# Editing a minibinder against ribonuclease P protein

The target is the ribonuclease P protein component from Acidimicrobiia.

Target sequence: MIWSIRERRAFEQLVRRGSRVRTTTLWCTYALDPAASPPRVAFSIGRAVGPAVVRNRVRRRLRAIVTQLELPPGWWLVGARPTVRKHTFDTLQGEVRSLMEQAR

Starting binder: QEFDEEDSEEEVRRFAALVLSSYRSSVRRDKEPSEDDFQIYLTLFLGYARLDAGEEDGEAEIDFDSDSEEYRAFRAFIRSN

The predicted pose of the binder on its target:
Amino acid sequence: MIWSIRERRAFEQLVRRGSRVRTTTLWCTYALDPAASPPRVAFSIGRAVGPAVVRNRVRRRLRAIVTQLELPPGWWLVGARPTVRKHTFDTLQGEVRSLMEQAR
Amino acid sequence: QEFDEEDSEEEVRRFAALVLSSYRSSVRRDKEPSEDDFQIYLTLFLGYARLDAGEEDGEAEIDFDSDSEEYRAFRAFIRSN
């Protein structure tokens, strides 16, 4: 289960103390916080990824994968580089798992 | 405490200063910030600004098109400070 980021202090925490992890296709900044349970997640998918149909598909896939993987309580921002449009669901899932292993 | 508009403006300025300070620290560590770093800070600033403006959906689909007003304003802010 995940929620959207709805608090200004989440962005403050991400700026102040966010850790950063990367894969070939994704970047992520996060700040662990026991009070942020379930974890709160935001996605950043820029226009360079493609038209809105493509960006919405990528967002849906990332949200589904992140929801299946139980993130630690905290504030999470997950972004995608333009090459993400070429990935299958399985490849994208592998990239998200790699992010989480690095975030441990 | 109940001066929503004035408090909101001061909080936005405080957050902008926080973003700027963090961005400058990142530049010093890495010689040259990557496009990822710029996009991270832009995304964090715009997410904050949207919540500050009373938007309930904190969806962070940020338009990184260099023609967007938000992109240009943030880049100018970084360069001016």
């Amino acid at each position: 289960m995940i929620w959207s980021i709805r608090e200004r202090r989440a962005f403050e925490q991400l700026v102040r103390r966010g850790s950063r992890v990367r894969t070939t296709t994704l970047w992520c900044t996060y700040a662990l916080d026991p009070a942020a349970s379930p974890p709160r997640v935001a996605f950043s998918i820029g226009r360079a990824v493609g038209p809105a149909v493509v960006r919405n598909r990528v967002r849906r896939r990332l949200r589904a994968i992140v929801t299946q993987l139980e993130l630690p309580p905290g504030w999470w921002l997950v972004g995608a580089r333009p090459t993400v449009r070429k990935h299958t669901f399985d490849t994208l899932q592998g990239e998200v798992r790699s992010l989480m292993e690095q975030a441990r | 405490q109940e001066f929503d508009e004035e408090d909101s403006e001061e909080e936005v300025r405080r957050f902008a200063a926080l973003v700027l300070s963090s961005y400058r620290s990142s530049v010093r560590r890495d010689k040259e910030p990557s496009e990822d770093d710029f996009q991270i800070y832009l995304t964090l600033f715009l997410g904050y600004a949207r919540l500050d403006a009373g938007e309930e959906d904190g969806e962070a689909e940020i338009d990184f098109d260099s023609d967007s007003e938000e992109y240009r304003a943030f880049r100018a802010f970084i360069r001016s400070n």

Every structure and outcome here comes from a prediction model, with no binding measured.

## Ser8 to Phe, Asp52 to Asn

Problem: Binder Ser8 grazes target Arg8, with which Asp52 forms a salt bridge. Where does this mutant stand against the starting design?

Solution: About level in predicted binding, so the start remains the parent sequence. Phe8 finds no lasting contact, while Asn52 hydrogen-bonds to Arg8, suggesting the charge at 52 is dispensable.

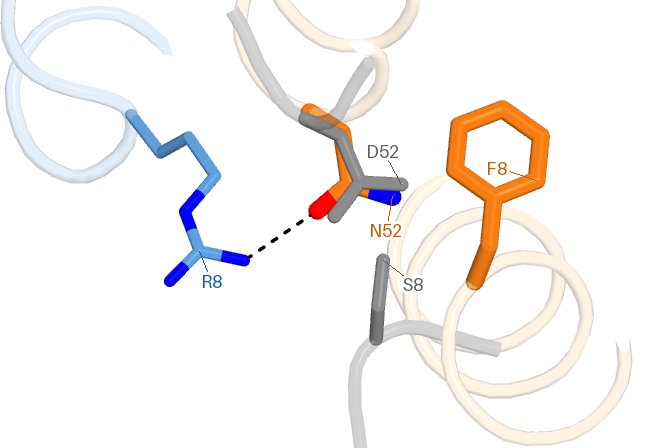
Asp52 to Asn and Ser8 to Phe with target Arg8; old side chains are gray, new ones orange and target residues blue. Throughout, dashed lines are the polar contacts of just the one model drawn; only those that persist from model to model count as bonds in the text.

## Tyr41 to Gln, Tyr48 to Val

Problem: Binder Tyr41 hydrogen-bonds to target Arg20, and Tyr48 lies against target Arg8, Phe11 and Glu12. Is binding diminished in this mutant?

Solution: Yes, predicted binding is diminished. Gln41 loses the hydrogen bond and Val48 falls short of Glu12, so the smaller residues probably cover too little surface.

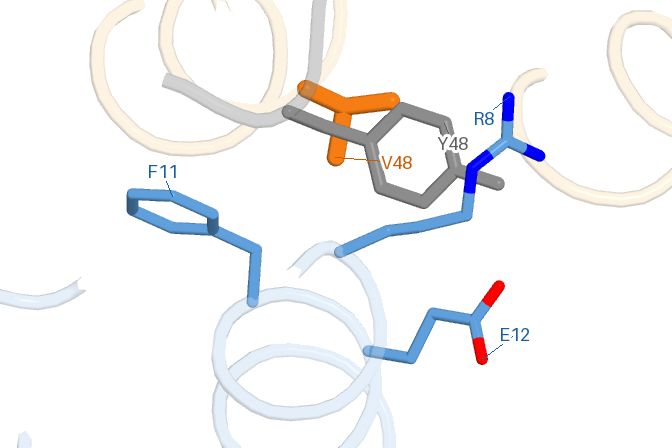
Tyr48 to Val with target Arg8, Phe11 and Glu12.

## Thr43 to Ser, Asp52 to Ala

Problem: Binder Thr43 hydrogen-bonds to target Ser44 and touches target Leu77, while Asp52 pairs with target Arg8. What happens to affinity when both shrink?

Solution: Predicted affinity rises, and this becomes the parent sequence. Ser43 keeps the hydrogen bond, Ala52 gives up the salt bridge, and binder Ile62 now meets Ser44. These contacts do not clearly explain the gain.

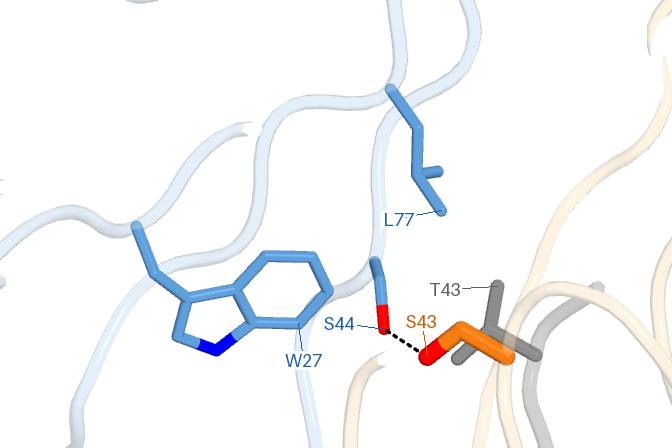
Thr43 to Ser with target Trp27, Ser44 and Leu77.

## Asp37 to Tyr, Gln39 to Ile, Gly58 to Gln

Problem: Binder Asp37 forms a salt bridge with target Arg20, Gln39 rests on target Trp27, and Gly58 brushes target Arg6. Would ordering this mutant give a better binder?

Solution: Yes, it is predicted to be better, and all three edits carry forward. Tyr37 lies along Arg20, Ile39 and binder Ser43 both meet Trp27, and Gln58 has no stable partner. This patch may prefer nonpolar contact to an extra charge pair.

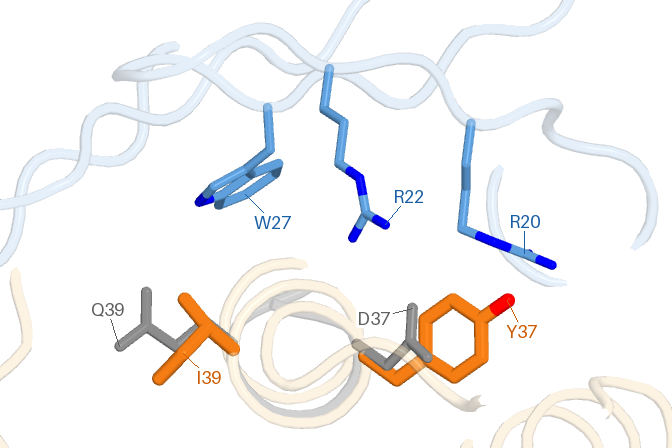
Asp37 to Tyr and Gln39 to Ile with target Arg20, Arg22 and Trp27.

## Phe15 to Val, Leu51 to Lys, Ala52 to Glu

Problem: Binder Phe15 covers target Phe11, Glu12 and Val15. Leu51 spans target Arg6 through Arg8 plus Phe11, and Ala52 touches Arg8. What do these edits do to the interaction?

Solution: They greatly loosen the modelled interaction. Glu52 gains a salt bridge to Arg8, but binder Glu11 loses its own, and binder positions 15, 48 and 51 all lose Phe11. Uncovering that ring is the likely cost.

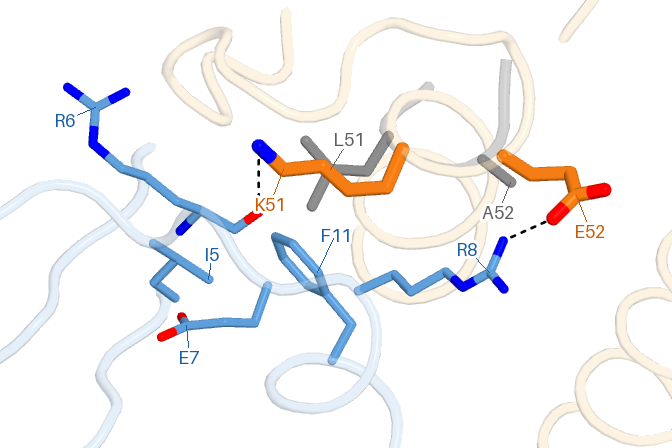
Leu51 to Lys and Ala52 to Glu with target Arg6, Arg8 and Phe11.

## Val19 to Ile, Ala60 to Gly, Phe64 to Tyr

Problem: Binder Val19 and Ala60 skim target Val15 and Phe43 respectively, while Phe64, in the binder's strand, meets target Gly46 and Arg47. Where does this mutant stand?

Solution: Ahead in predicted binding, making it the parent sequence. Ile19 settles against Val15, Gly60 forms a backbone hydrogen bond with Phe43, and Tyr64 adds target Ile45. Fuller packing and backbone pairing may both contribute.

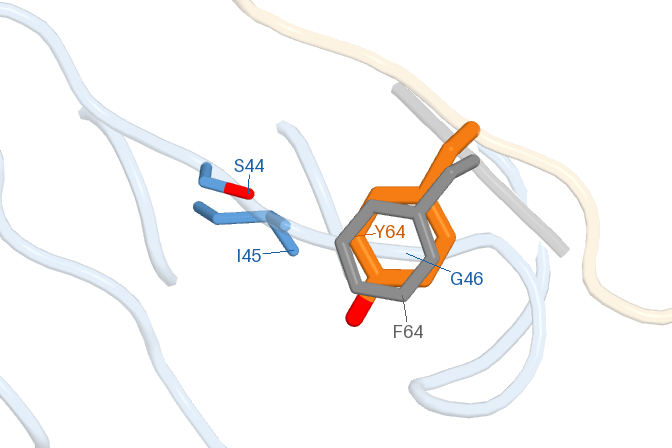
Phe64 to Tyr with target Ser44, Ile45 and Gly46.

## Asp57 to Tyr, Gln58 to Pro

Problem: In the binder's loop, Asp57 has no regular partner and Gln58 only grazes target Arg6. Do these edits diminish binding?

Solution: No, predicted binding is enhanced, and both join the parent sequence. Tyr57 brushes target Ser4, which now hydrogen-bonds to the backbones of binder Pro58 and Gly60. Proline may steady a loop shape that suits those bonds.

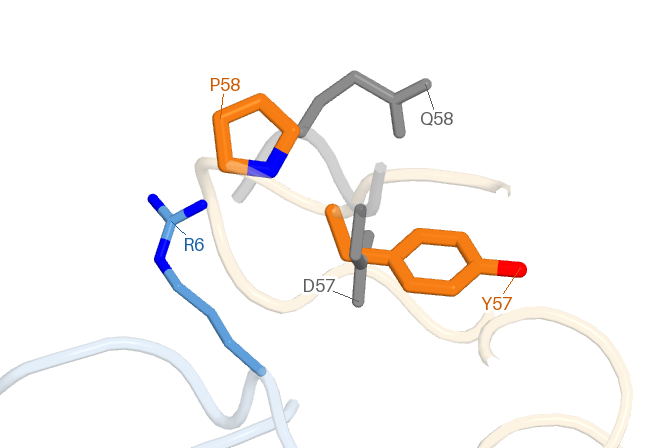
Gln58 to Pro and Asp57 to Tyr with target Arg6.

## Phe15 to Met, Ala16 to Leu, Lys31 to Gly

Problem: Binder Phe15 sits on target Phe11, Glu12 and Val15, whereas Ala16 and Lys31 make no lasting contact. What happens to affinity?

Solution: Computed affinity falls. Met15 reaches the same residues and the other two stay unengaged, but the loop's bonds to target Ser4 disappear. Flexible methionine may fit less snugly than a ring.

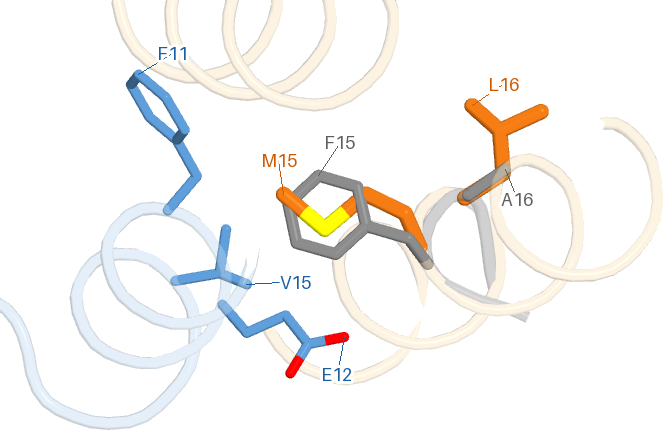
Phe15 to Met and Ala16 to Leu with target Phe11, Glu12 and Val15.

## Ser26 to Phe, Ile39 to Asn, Glu61 to Tyr

Problem: Binder Ser26 hydrogen-bonds to target Arg20, Ile39 touches target Trp27, and Glu61 lies along target Arg59. Would ordering this mutant give a better binder?

Solution: No, it is predicted to be far worse. Tyr61 adds target Phe43, but Phe26 trades a hydrogen bond for simple contact, and Asn39 sets a polar amide against Trp27. Those changes may outweigh the added packing.

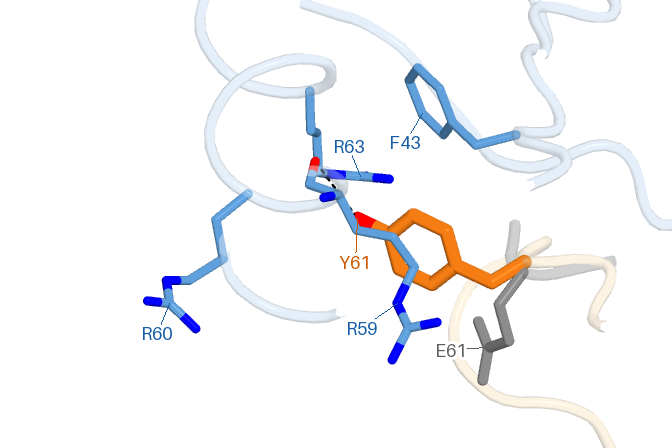
Glu61 to Tyr with target Phe43, Arg59, Arg60 and Arg63.

## Leu44 to Phe, Asp63 to Asn

Problem: Binder Leu44 nestles among target Leu14, Val15 and Leu77, and Asp63 pairs with target Arg55. What do these edits do to the interaction?

Solution: They loosen it sharply in the prediction. Phe44 keeps its neighbours and adds target Thr29, while Asn63 loses the salt bridge. Crowding, the missing charge or both could be responsible.

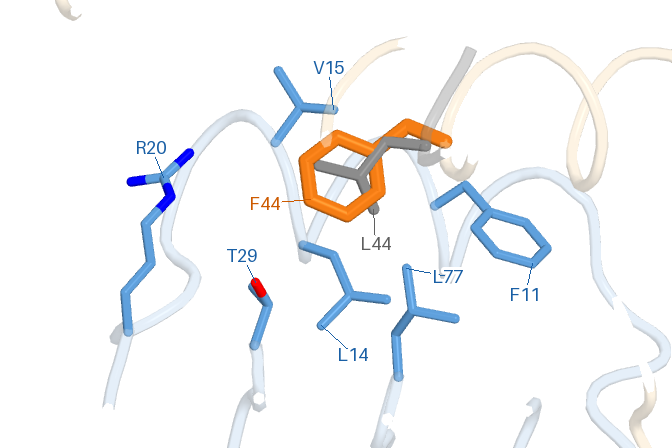
Leu44 to Phe with target Leu14, Val15, Thr29 and Leu77.

## Ser26 to His, Ile39 to Asn, Glu61 to Phe

Problem: Binder Ser26, Ile39 and Glu61 meet target Arg20, Trp27 and Arg59 respectively. Where does this combination stand?

Solution: Behind the parent sequence in predicted binding. Phe61 adds target Phe43 and Ile45, but His26 lacks serine's hydrogen bond. Asn39 still touches Trp27 and may suit its ring less well than isoleucine.

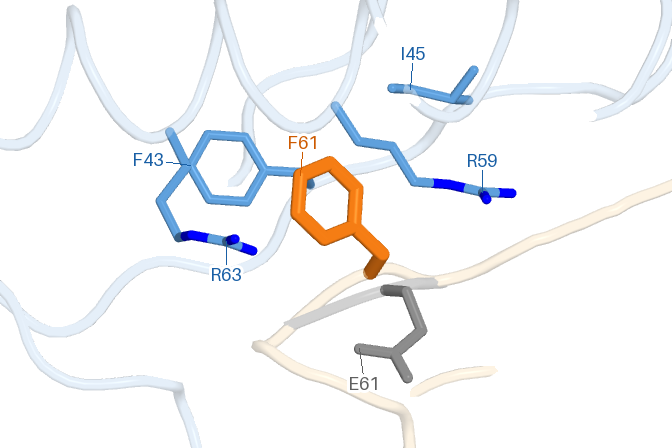
Glu61 to Phe with target Phe43, Ile45, Arg59 and Arg63.

## Ser8 to Arg, Ser26 to Tyr, Glu59 to Trp

Problem: Binder Ser8 and Ser26 hydrogen-bond to target Arg8 and Arg20 respectively. Glu59 pairs with target Arg59 and bonds through its backbone to target Arg63. Is binding diminished?

Solution: Yes, in the prediction it is. Neither serine replacement holds a contact, and Trp59 simply rests against Arg63. Lost polar bonds probably matter, although binder Glu61 takes over the salt bridge.

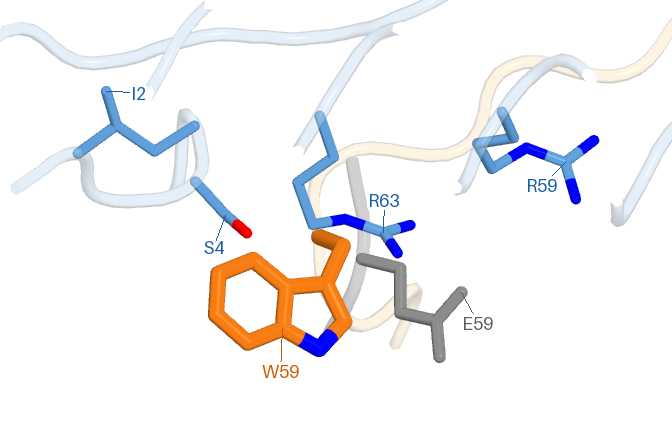
Glu59 to Trp with target Ile2, Ser4, Arg59 and Arg63.

## Phe15 to Met, Tyr57 to Asp

Problem: Binder Phe15 contacts target Phe11, Glu12 and Val15, while Tyr57 skims target Ser4. What happens to affinity?

Solution: Predicted affinity falls. Met15 keeps its partners and Asp57 makes only glancing contact, but binder Tyr48 loses its packing against Glu12, and Gly60 its bond to Ser4. Either edit could be unsettling its neighbours.

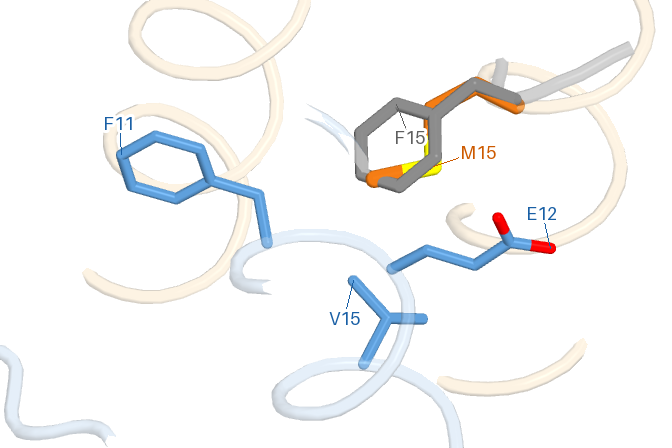
Phe15 to Met with target Phe11, Glu12 and Val15.

## Leu18 to Glu, Ile40 to Arg

Problem: Binder Leu18 leans on target Val15 and Arg16, and Ile40 on target Arg20 and Trp27. Would ordering the charged version give a better binder?

Solution: No, a far worse one is predicted. Glu18 forms a salt bridge with Arg16 but leaves Val15. Arg40 hydrogen-bonds to target Val21, Cys28 and Thr29, yet sits near target Arg22. Repulsion and lost hydrophobic contact likely outweigh the new bonds.

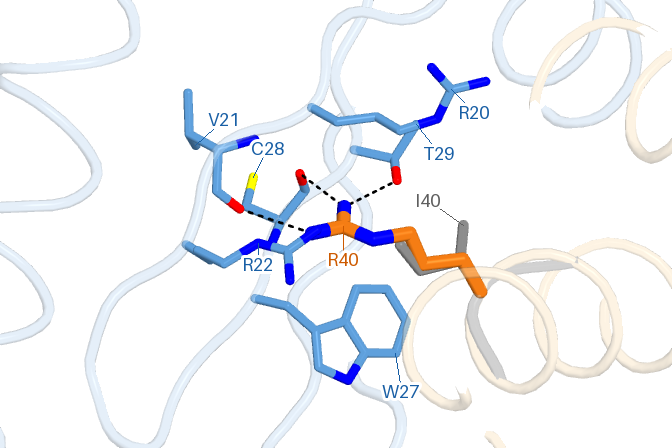
Ile40 to Arg with target Arg20, Val21, Arg22, Trp27, Cys28 and Thr29.

## Tyr37 to Phe, Tyr48 to Val

Problem: Binder Tyr37 lies on target Arg20. Tyr48 covers target Arg8 and Phe11 and hydrogen-bonds to target Glu12. What does replacing both do to the interaction?

Solution: It greatly loosens the computed interaction. Phe37 retains Arg20, but Val48 loses Glu12. Both Val48 mutants fare worse, which points to this position without isolating it.

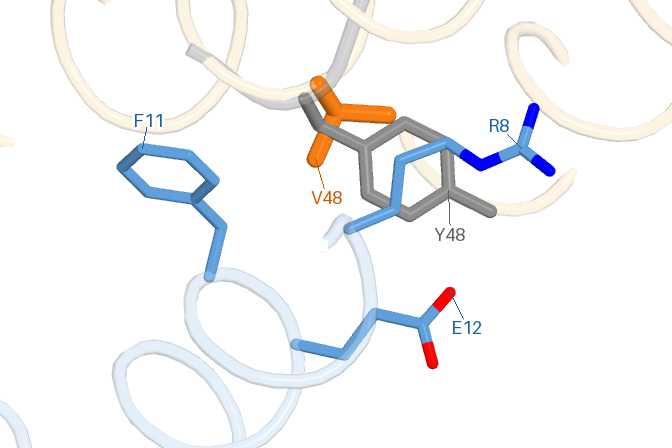
Tyr48 to Val with target Arg8, Phe11 and Glu12.

## Leu44 to Arg, Glu59 to Phe

Problem: Binder Leu44 sits among target Leu14, Val15 and Leu77, while Glu59 engages target Arg59 and Arg63. Where does this mutant stand?

Solution: Far behind in predicted binding. Its placement is too uncertain to read contacts from, though forcing a charge into a hydrophobic patch is a plausible cause.

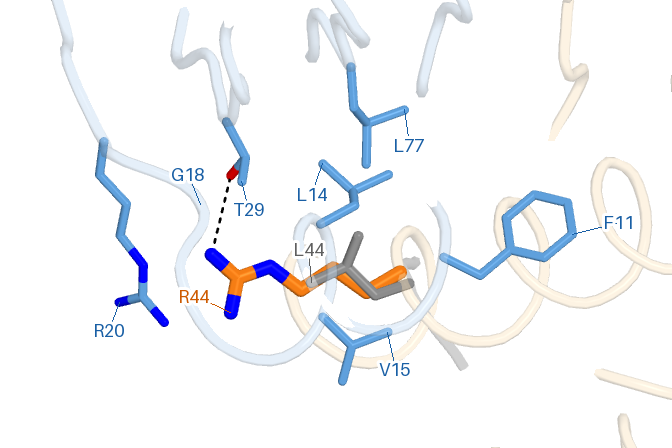
Leu44 to Arg with target Leu14, Val15 and Leu77.

## Leu44 to Asn, Leu51 to Phe

Problem: Binder Leu44 touches target Leu14, Val15 and Leu77, and Leu51 spans target Arg6 through Arg8 plus Phe11. Is binding diminished?

Solution: Yes, predicted binding drops steeply. Asn44 keeps only Val15, while Phe51 trades target Glu7 for Ile5. A small polar residue probably leaves the hydrophobic patch poorly filled.

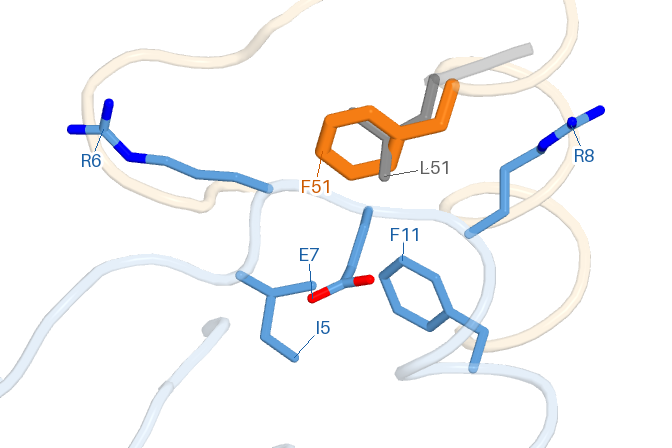
Leu51 to Phe with target Ile5, Arg6, Glu7, Arg8 and Phe11.

## Tyr57 to Phe, Asp65 to Glu

Problem: Binder Tyr57 brushes target Ser4, and Asp65 forms a salt bridge with target Arg47. What happens to affinity?

Solution: Modelled affinity falls. Phe57 reaches target Phe11, both loop bonds to Ser4 vanish, and Glu65 touches Arg47 without the salt bridge, which passes to binder Asp63. Precise geometry appears to matter here.

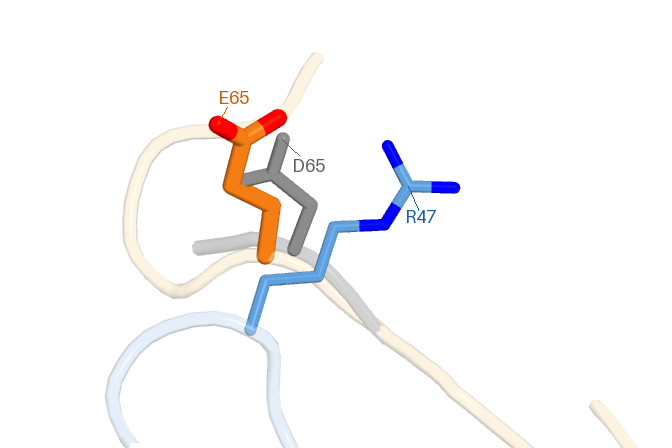
Asp65 to Glu with target Arg47.

## What this target wants

The best design is the parent sequence reached with Asp57 to Tyr and Gln58 to Pro. It also carries Ile19, Tyr37, Ile39, Ser43, Ala52, Gly60 and Tyr64, and is predicted to bind far better than the start, with a confidently modelled interface.

Final binder: QEFDEEDSEEEVRRFAALILSSYRSSVRRDKEPSEDYFIIYLSLFLGYARLAAGEEYPEGEIDYDSDSEEYRAFRAFIRSN

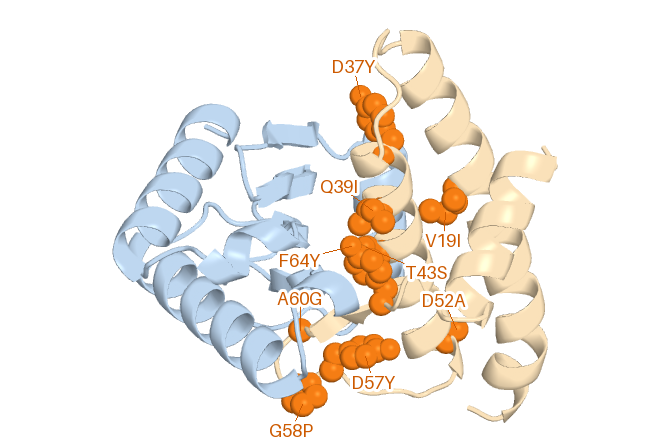
The final complex, with the target pale blue, the binder pale orange and changed side chains as orange spheres.

Because every mutant combines edits, lessons about single positions are inferences. On the binder's helices, the predictions favor hydrophobic cover for target Phe11, Leu14, Val15 and Leu77: aromatic Phe15 and Tyr48, leucines at 18, 44 and 51, and Ile19. Around target Arg20 and Trp27, they favor a ring at 37, isoleucines at 39 and 40, and small hydrogen-bonding serines at 26 and 43.

In the binder's loop and strand, they favor Tyr57 and Tyr64, with Pro58 and Gly60 making backbone bonds to the target. Acidic residues at binder positions 11, 36, 59, 63 and 65 pair with the surrounding arginines.

The predictions disfavor shrinking the rings at 15 and 48, replacing Leu44 with a bulkier, polar or charged residue, and enlarging Ser26. Even on this arginine-rich target, they argue against giving up hydrophobic contact to gain a salt bridge.